Biochemist: The target is a YceI family protein from Polyangium.

Target sequence: MRTWMLSLFALVVPLGCAVPSNFPSQEELYDEPRDYNRFAVFSHGREVIGGQVNAGGVLGLDVNLGRYTDADDHALRGRVYGRLVDMRIEGDRVRGLASSLPFELAIAREERVVTARGLVYGRNVEVALSDERARVVLGPCELDLGRRGPVYVGRKRCDGRWQPEEVELQVGRGLSTWSDAERLSALSLMLFMD

Starting nanobody sequence: QVQLVESGGGLVQAGGSLRLSCAASGFTFSNYVMGWYRQAPGKQRELVAAIFTDGDGTYADFVKGRFTISRGNAKNTVYLQMNSLSVEDTAVYYCATIGGDRSNTDSQTYWGQGTQVTVSS

Predicted complex (target, then binder):
Amino acid sequence: MRTWMLSLFALVVPLGCAVPSNFPSQEELYDEPRDYNRFAVFSHGREVIGGQVNAGGVLGLDVNLGRYTDADDHALRGRVYGRLVDMRIEGDRVRGLASSLPFELAIAREERVVTARGLVYGRNVEVALSDERARVVLGPCELDLGRRGPVYVGRKRCDGRWQPEEVELQVGRGLSTWSDAERLSALSLMLFMD
Amino acid sequence: QVQLVESGGGLVQAGGSLRLSCAASGFTFSNYVMGWYRQAPGKQRELVAAIFTDGDGTYADFVKGRFTISRGNAKNTVYLQMNSLSVEDTAVYYCATIGGDRSNTDSQTYWGQGTQVTVSS
């Protein structure tokens, strides 16, 4: 029997730091209709990480990421894979800490392709996202996902060798209100846990 | 051959200040994110501060505005100014690269040998 530690006090954090006024509770997210507002990663048909997404953040079993959009506090803060994340967003730049490692992304948009380049979990990364493809370069590995209906599907290749697992990425409609910097930061955090 | 050499550690009274330096050689310093880590006896090594290639810094929560990381790219040196020191800051402090050279997709982390900081009450 699962113990639901999702009471209002499950987020015992200072006010104004990790729990914005517009961030939904765990109960609200679990009660909502599922599947078309999920931001999730699957490997071999099993969800590795994912959550419901809305204007206030992403909330699931292994992700609790708050979105802060005040003029003097534009940030993503919370936990991804149980590790603390605290990133500040300044236009097309995102910087901070994720899992006690420096995080940095420079975001650019060229018509229909959004790219992010930088440092995620202490590693050099490059991400490109369009309606047709999601491509990720991380060290010696590349993940190349093609659009297949409502999801992106593909495999990872490291040092020229295809890995056995198929990866699926769901990018829910709730992300339509997020900026490019916010979306690619959350994606990078959820795709890249070592 | 890559080298990171820390200096500036020592004994200081609580409330005092120290400035650490890390001289780097053997790599293109301006292309690397640099960090200061620390390790106290019986504890895991933890990030103290990191500095991005353009000189912007980020800090662990325990720093609480007391420390400032900076870099001199012309001198291939990264600095850590530590103010308002307390006994909990006693540790060996290490300089390190973080991630890789921005111009390639993978690189080894390089570490210095460390410099001891001891804060007496």

Structural biologist: The structures and binding outcomes here are all computed predictions, not measurements.

Biochemist: Can I order D106I in the nanobody without worrying about losing binding?

Structural biologist: No, binding is predicted to drop relative to the start. Asp106, in the binder's CDR3, has no steady contact with the target, yet with isoleucine there the nanobody cannot be placed reliably. The contacts don't explain this loss, and Asp106 stays.

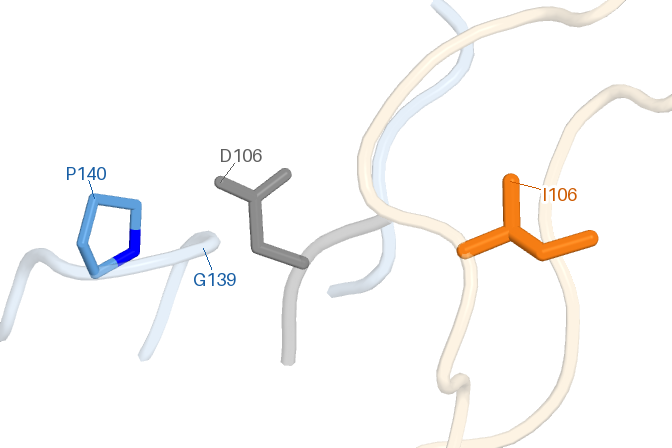
D106I overlaid on the earlier pose near target Gly139 and Pro140, with the old side chain gray, the new one orange and target residues blue. Only one of the repeated predictions is pictured each time, with dashes for its possible hydrogen bonds; the text goes by what most predictions agree on, which may be fewer bonds.

Biochemist: Gain, loss or no change from T58V?

Structural biologist: A predicted gain. Thr58 in CDR2 only grazes the target's Gly96 and Leu97, whereas valine packs against both. Valine is about the same size but has a methyl in place of the hydroxyl, which probably suits this nonpolar stretch of strand. This becomes the best design so far.

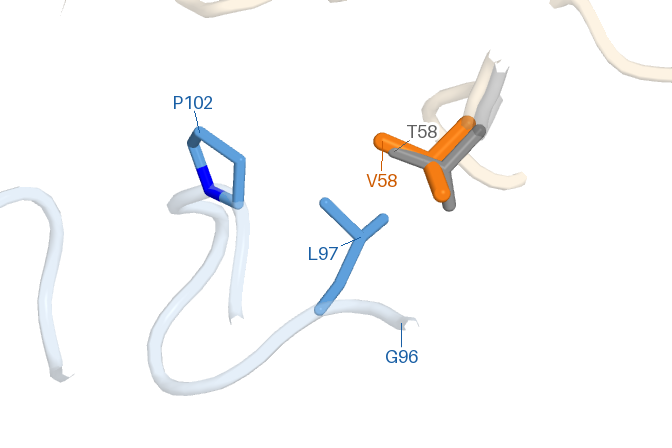
T58V with target Gly96, Leu97 and Pro102.

Biochemist: Would you expect adding T105I to destabilise the binder–target complex?

Structural biologist: Yes, the complex is predicted to be less stable. Thr105 in CDR3 just brushes target Asn124, while isoleucine packs against target Asn124, Val125 and Val137. A backbone hydrogen bond to Asn124 also passes from the binder's Gly99 to Gly100. The contacts give no clear cause, but extra packing is evidently no guarantee of a gain. Thr105 stays.

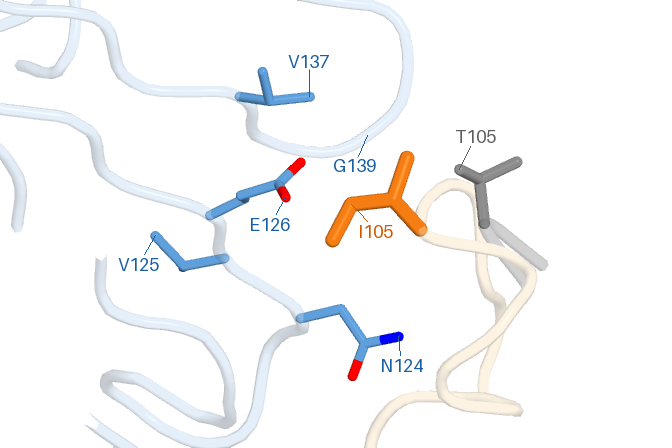
T105I with target Asn124, Val125, Glu126 and Val137.

Biochemist: Can I order G99K without risking binding?

Structural biologist: No, predicted binding falls. The backbone of Gly99 in CDR3 hydrogen-bonds to the target's Gly122 backbone and to its Asn124. Lysine gives up both bonds and rests against target Leu119, while binder Leu47 picks up target Ser100. Glycine may permit a close backbone approach that the new packing cannot make up for, so it is kept.

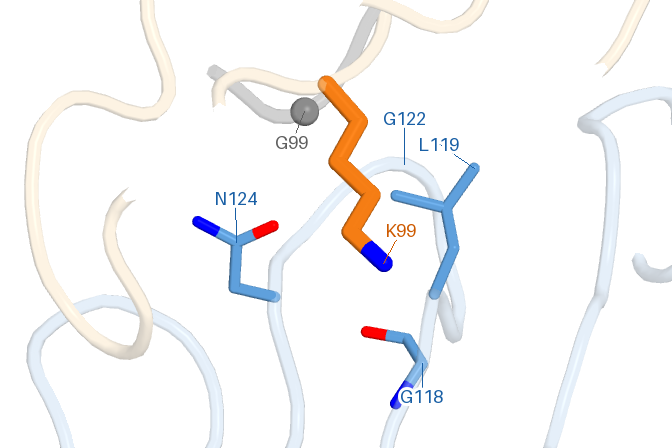
G99K with target Leu119, Gly122 and Asn124.

Biochemist: Gain, loss or no change from F52I with D54Q?

Structural biologist: A large predicted loss. In CDR2, Phe52 lies against target Arg95, Pro102, Phe103 and Glu104, and Asp54 forms salt bridges with target Arg93 and Arg95. The variant has no dependable binding pose. Isoleucine lacks the broad ring and glutamine lacks the charge, so either could be responsible. Neither is carried forward.

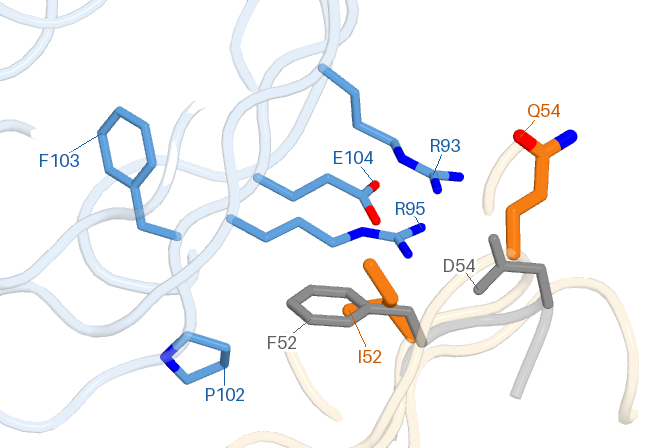
F52I and D54Q overlaid on the earlier pose, with target Arg93, Arg95, Pro102, Phe103 and Glu104.

Biochemist: Would you expect F52L with G100R to destabilise the complex?

Structural biologist: Yes, the predicted destabilisation is severe, and both edits are dropped. Leucine keeps binder position 52 hydrophobic but removes the flat ring covering the target's strands. Arginine adds bulk and charge in CDR3, where Gly100 lightly touches target Asn124. No reliable arrangement of the complex emerges, and I can't separate the two effects.

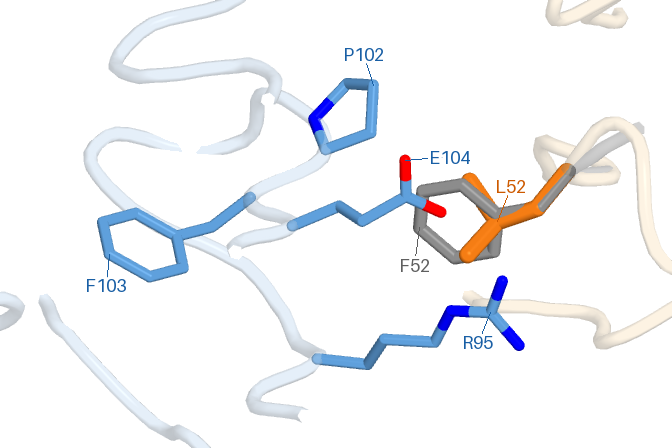
F52L overlaid on the earlier pose, with target Arg95, Pro102, Phe103 and Glu104.

Biochemist: Can I order D101K with R102S and expect to keep binding?

Structural biologist: No, binding is predicted to drop sharply. In CDR3, Asp101 only skims target Asn124, but Arg102 hydrogen-bonds to that residue and to the target's Gly118 backbone, and packs against its Leu119. The variant's placement is uncertain. Serine is probably too short to replace those contacts, though the charge reversal at 101 may also matter. Neither edit is kept.

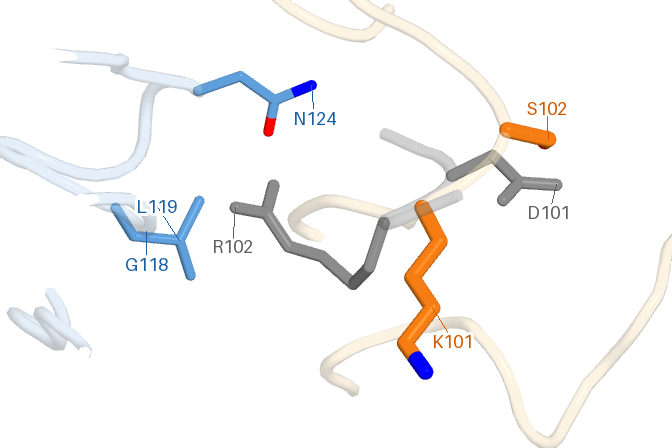
D101K and R102S overlaid on the earlier pose, with target Gly118, Leu119 and Asn124.

Biochemist: Gain, loss or no change from R102Y?

Structural biologist: A gain in predicted binding. Tyrosine loses arginine's hydrogen bonds to target Gly118 and Asn124 but still packs against Leu119, and it now both contacts and hydrogen-bonds to target Glu104. The binder's backbone bond to Asn124 moves from Gly99 to Gly100. A rigid ring with a polar tip may fit between this target loop and strand better than a flexible chain. Tyr102 joins Val58 in the best design so far.

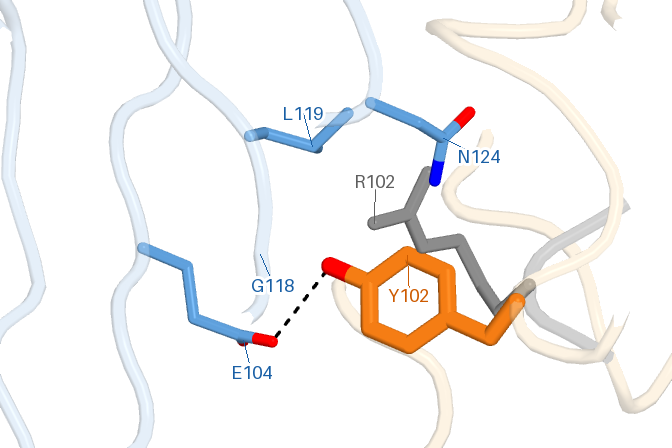
R102Y with target Glu104, Gly118, Leu119 and Asn124.

Biochemist: Would you expect G100R with Y102W to destabilise the complex?

Structural biologist: Yes, the modelled complex is far less stable. Binder Gly100 bonds through its backbone to target Asn124, and Tyr102 engages target Glu104 and Leu119. With both replaced, the pose is too uncertain to assign contacts. Arginine may restrict the loop, or the larger tryptophan, lacking the hydroxyl, may fit poorly. Both are set aside.

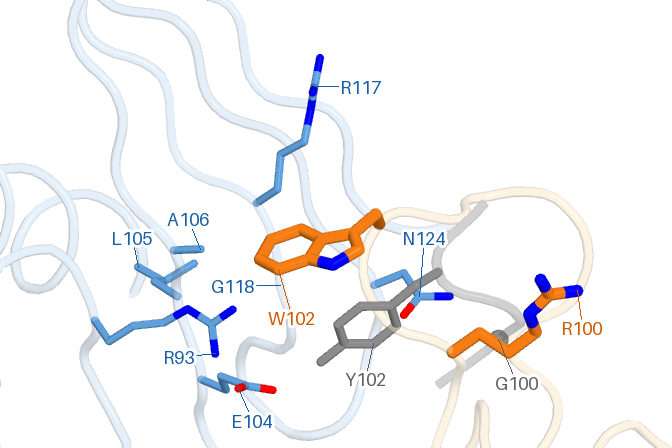
G100R and Y102W with target Glu104, Arg117, Gly118 and Asn124.

Biochemist: Can I order I98L without worrying about binding?

Structural biologist: No, a large drop is predicted. Either side chain at this CDR3 position packs against target Pro102. With leucine, binder Val33 also reaches Pro102, and binder Leu47 meets target Leu97 and Ser100. However, the backbone bonds from Gly99 to target Gly122 and from Gly100 to target Asn124 both disappear. Isoleucine branches closer to the backbone, which may hold the loop in position for those bonds, and it stays.

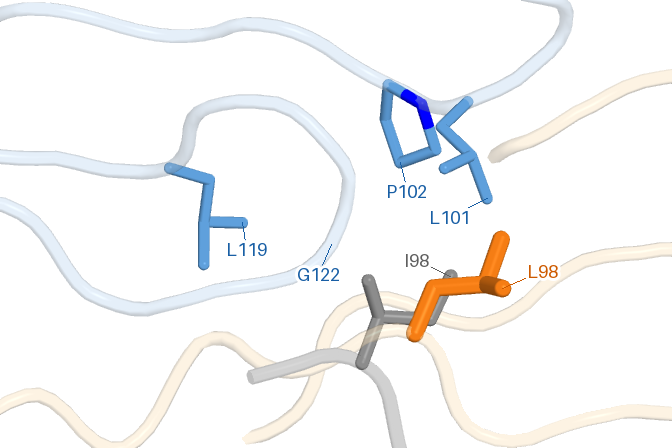
I98L with target Leu101, Pro102, Leu119 and Gly122.

Biochemist: Gain, loss or no change from G100D with D106F?

Structural biologist: A predicted loss. Binder Asp100 keeps the backbone bond to target Asn124 and adds a side-chain bond, while Phe106 reaches target Pro140 from a position that had no steady partner. Meanwhile, binder Tyr102 loses its packing against target Leu119. That may outweigh the additions, though I can't assign it to either edit. Neither is retained.

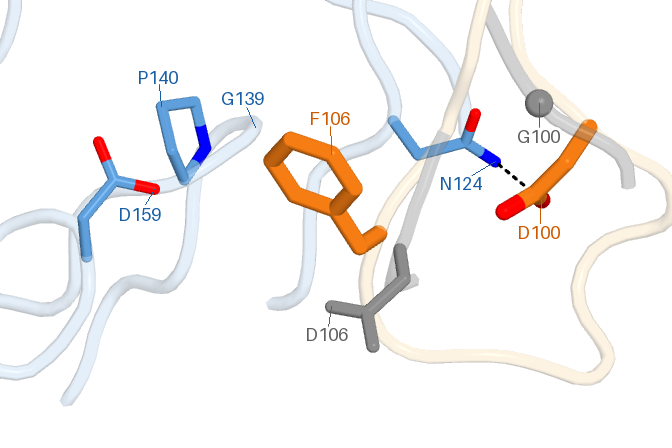
G100D and D106F with target Asn124, Gly139, Pro140 and Asp159.

Biochemist: Would you expect G99F to destabilise the complex?

Structural biologist: Yes, strongly, according to the prediction. Binder Gly99 pairs backbone to backbone with target Gly122, and the phenylalanine variant finds no convincing pose. Together with the lysine result, this suggests that the position needs glycine's small size or backbone freedom. Gly99 remains.

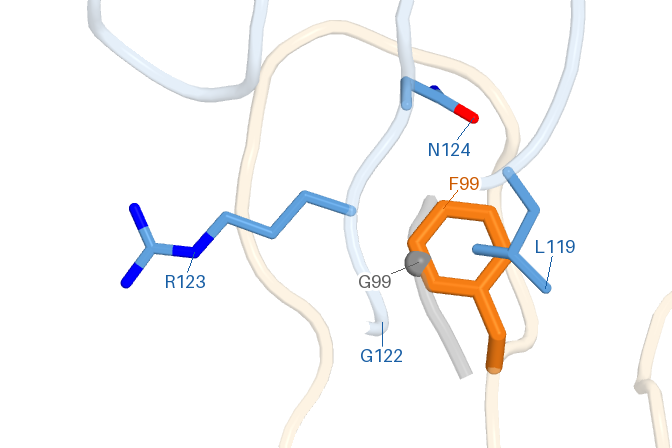
G99F with target Leu119, Gly122, Arg123 and Asn124.

Biochemist: Can I order D54P without sacrificing binding?

Structural biologist: No, binding is expected to fall steeply. Binder Asp54 makes a salt bridge with target Arg95, and with proline the complex is poorly defined. Proline removes the negative charge and constrains the backbone, either of which could disturb CDR2. Asp54 stays.

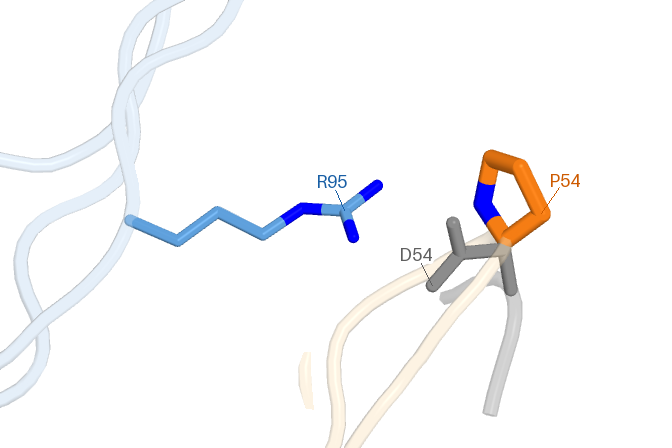
D54P with target Arg95.

Biochemist: Gain, loss or no change from N31I with G100K?

Structural biologist: A heavy predicted loss, so neither is kept. Asn31 in CDR1 has no consistent target contact, whereas binder Gly100 supplies a backbone bond to target Asn124. The variant can't be positioned with confidence. I suspect the lysine, since every replacement of Gly100 accompanies a loss, but each comes with a second edit.

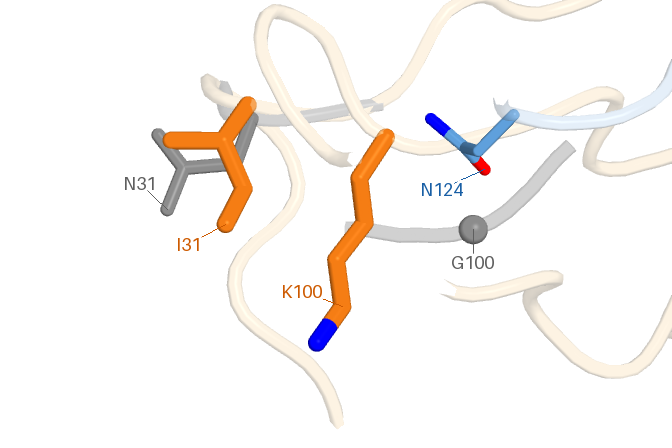
N31I and G100K overlaid on the earlier pose, with target Asn124.

Biochemist: Would you expect D54Y to destabilise the complex?

Structural biologist: Yes, it is predicted to be much less stable. Tyrosine can't reproduce the salt bridge from binder Asp54 to target Arg95, and no trustworthy pose results. Glutamine, proline and tyrosine differ widely in shape but are all uncharged, which points to the charge as the likely requirement. The aspartate is kept.

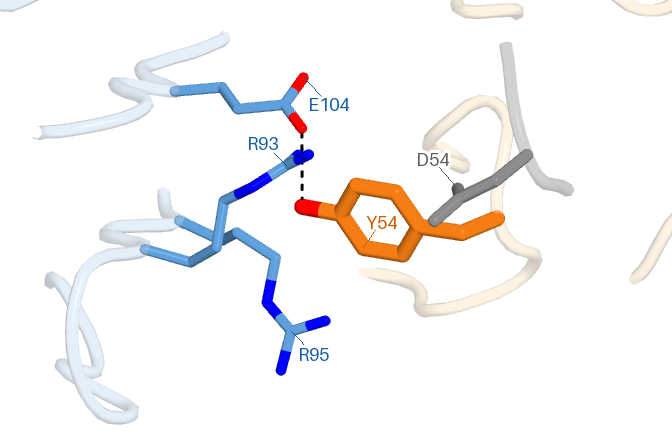
D54Y with target Arg93, Arg95 and Glu104.

Biochemist: Can I order Y102P without worrying about losing binding?

Structural biologist: No, predicted binding is far weaker. Binder Tyr102 contacts target Glu104 and Leu119, whereas proline has no steady partner and the nanobody shifts. Its Phe52 leaves target Pro102 and Phe103, and its Gly99 trades the bond with target Gly122 for one to Asn124. Binder Leu47 now meets Pro102. The tyrosine seems to help set the whole orientation, and it stays.

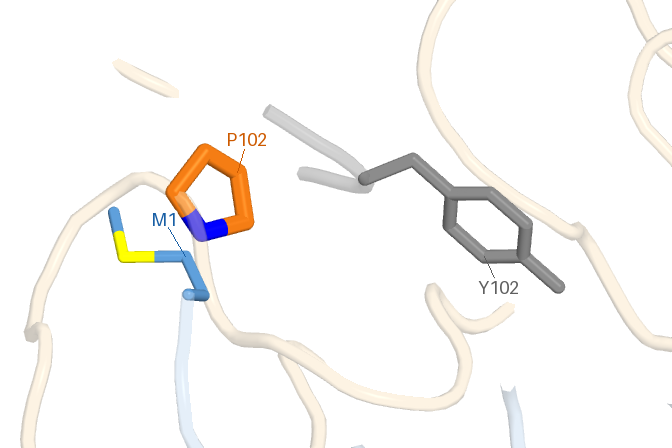
Y102P with the earlier binder overlaid on the new pose, showing target Met1.

Biochemist: Gain, loss or no change from N104K with T105S?

Structural biologist: A predicted gain, and both CDR3 edits are carried forward. Binder Asn104 has no stable contact, and lysine only grazes target Asn124. Binder Thr105 packs against target Glu126, which the smaller serine merely brushes. Added positive charge might suit that nearby glutamate, but no salt bridge appears. The contacts don't explain the gain, and neither edit can be credited alone.

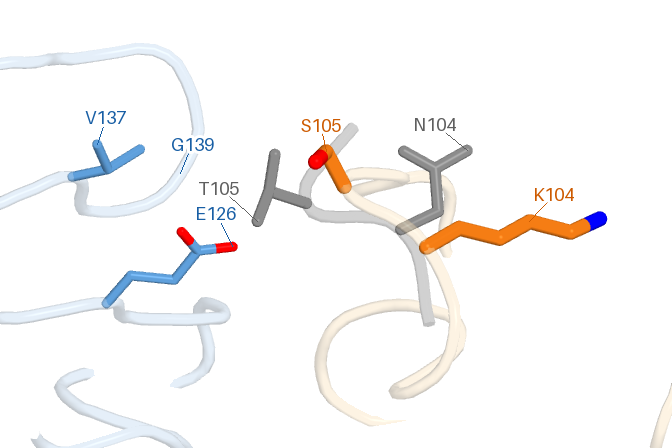
N104K and T105S with target Glu126, Val137 and Gly139.

Biochemist: Which design is best overall?

Structural biologist: The one carrying T58V, R102Y, N104K and T105S. It is predicted to bind far better than the start, with moderate confidence in the modelled interface.

Its sequence: QVQLVESGGGLVQAGGSLRLSCAASGFTFSNYVMGWYRQAPGKQRELVAAIFTDGDGVYADFVKGRFTISRGNAKNTVYLQMNSLSVEDTAVYYCATIGGDYSKSDSQTYWGQGTQVTVSS

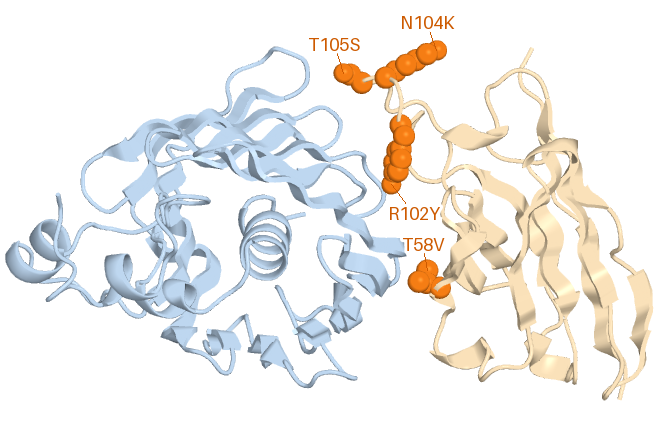
The whole final complex, with the target pale blue, the binder pale orange and the side chains that differ from the start as orange spheres.

Biochemist: So what does this target want from a binder?

Structural biologist: The predictions favor nonpolar packing around target Pro102, supplied by the binder's Ala50, Phe52, Val58 and Ile98. Val58 also covers target Gly96 and Leu97, and binder Val33 rests on target Leu119. Beside this patch they favor acidic side chains, with binder Asp54 and Asp56 pairing with target Arg95, and Asp56 also with target Arg88. The case for positions 33, 50 and 56 rests on contacts alone.

In CDR3, they favor glycines at 99 and 100, whose backbones bond to target Gly122 and Asn124, and a tyrosine at 102, which in the final design hydrogen-bonds to target Glu104 and packs against it, Gly118 and Asn124. The binder's Lys104 and Ser105 are favored as a pair.

They argue against removing the charge at binder position 54, enlarging Gly99, or putting leucine at 98, proline at 102 or isoleucine at 105 or 106. Replacing Phe52 or Gly100 also looks risky, though that evidence comes only from paired edits. Extra packing is not favored when it costs CDR3 its backbone hydrogen bonds to the target.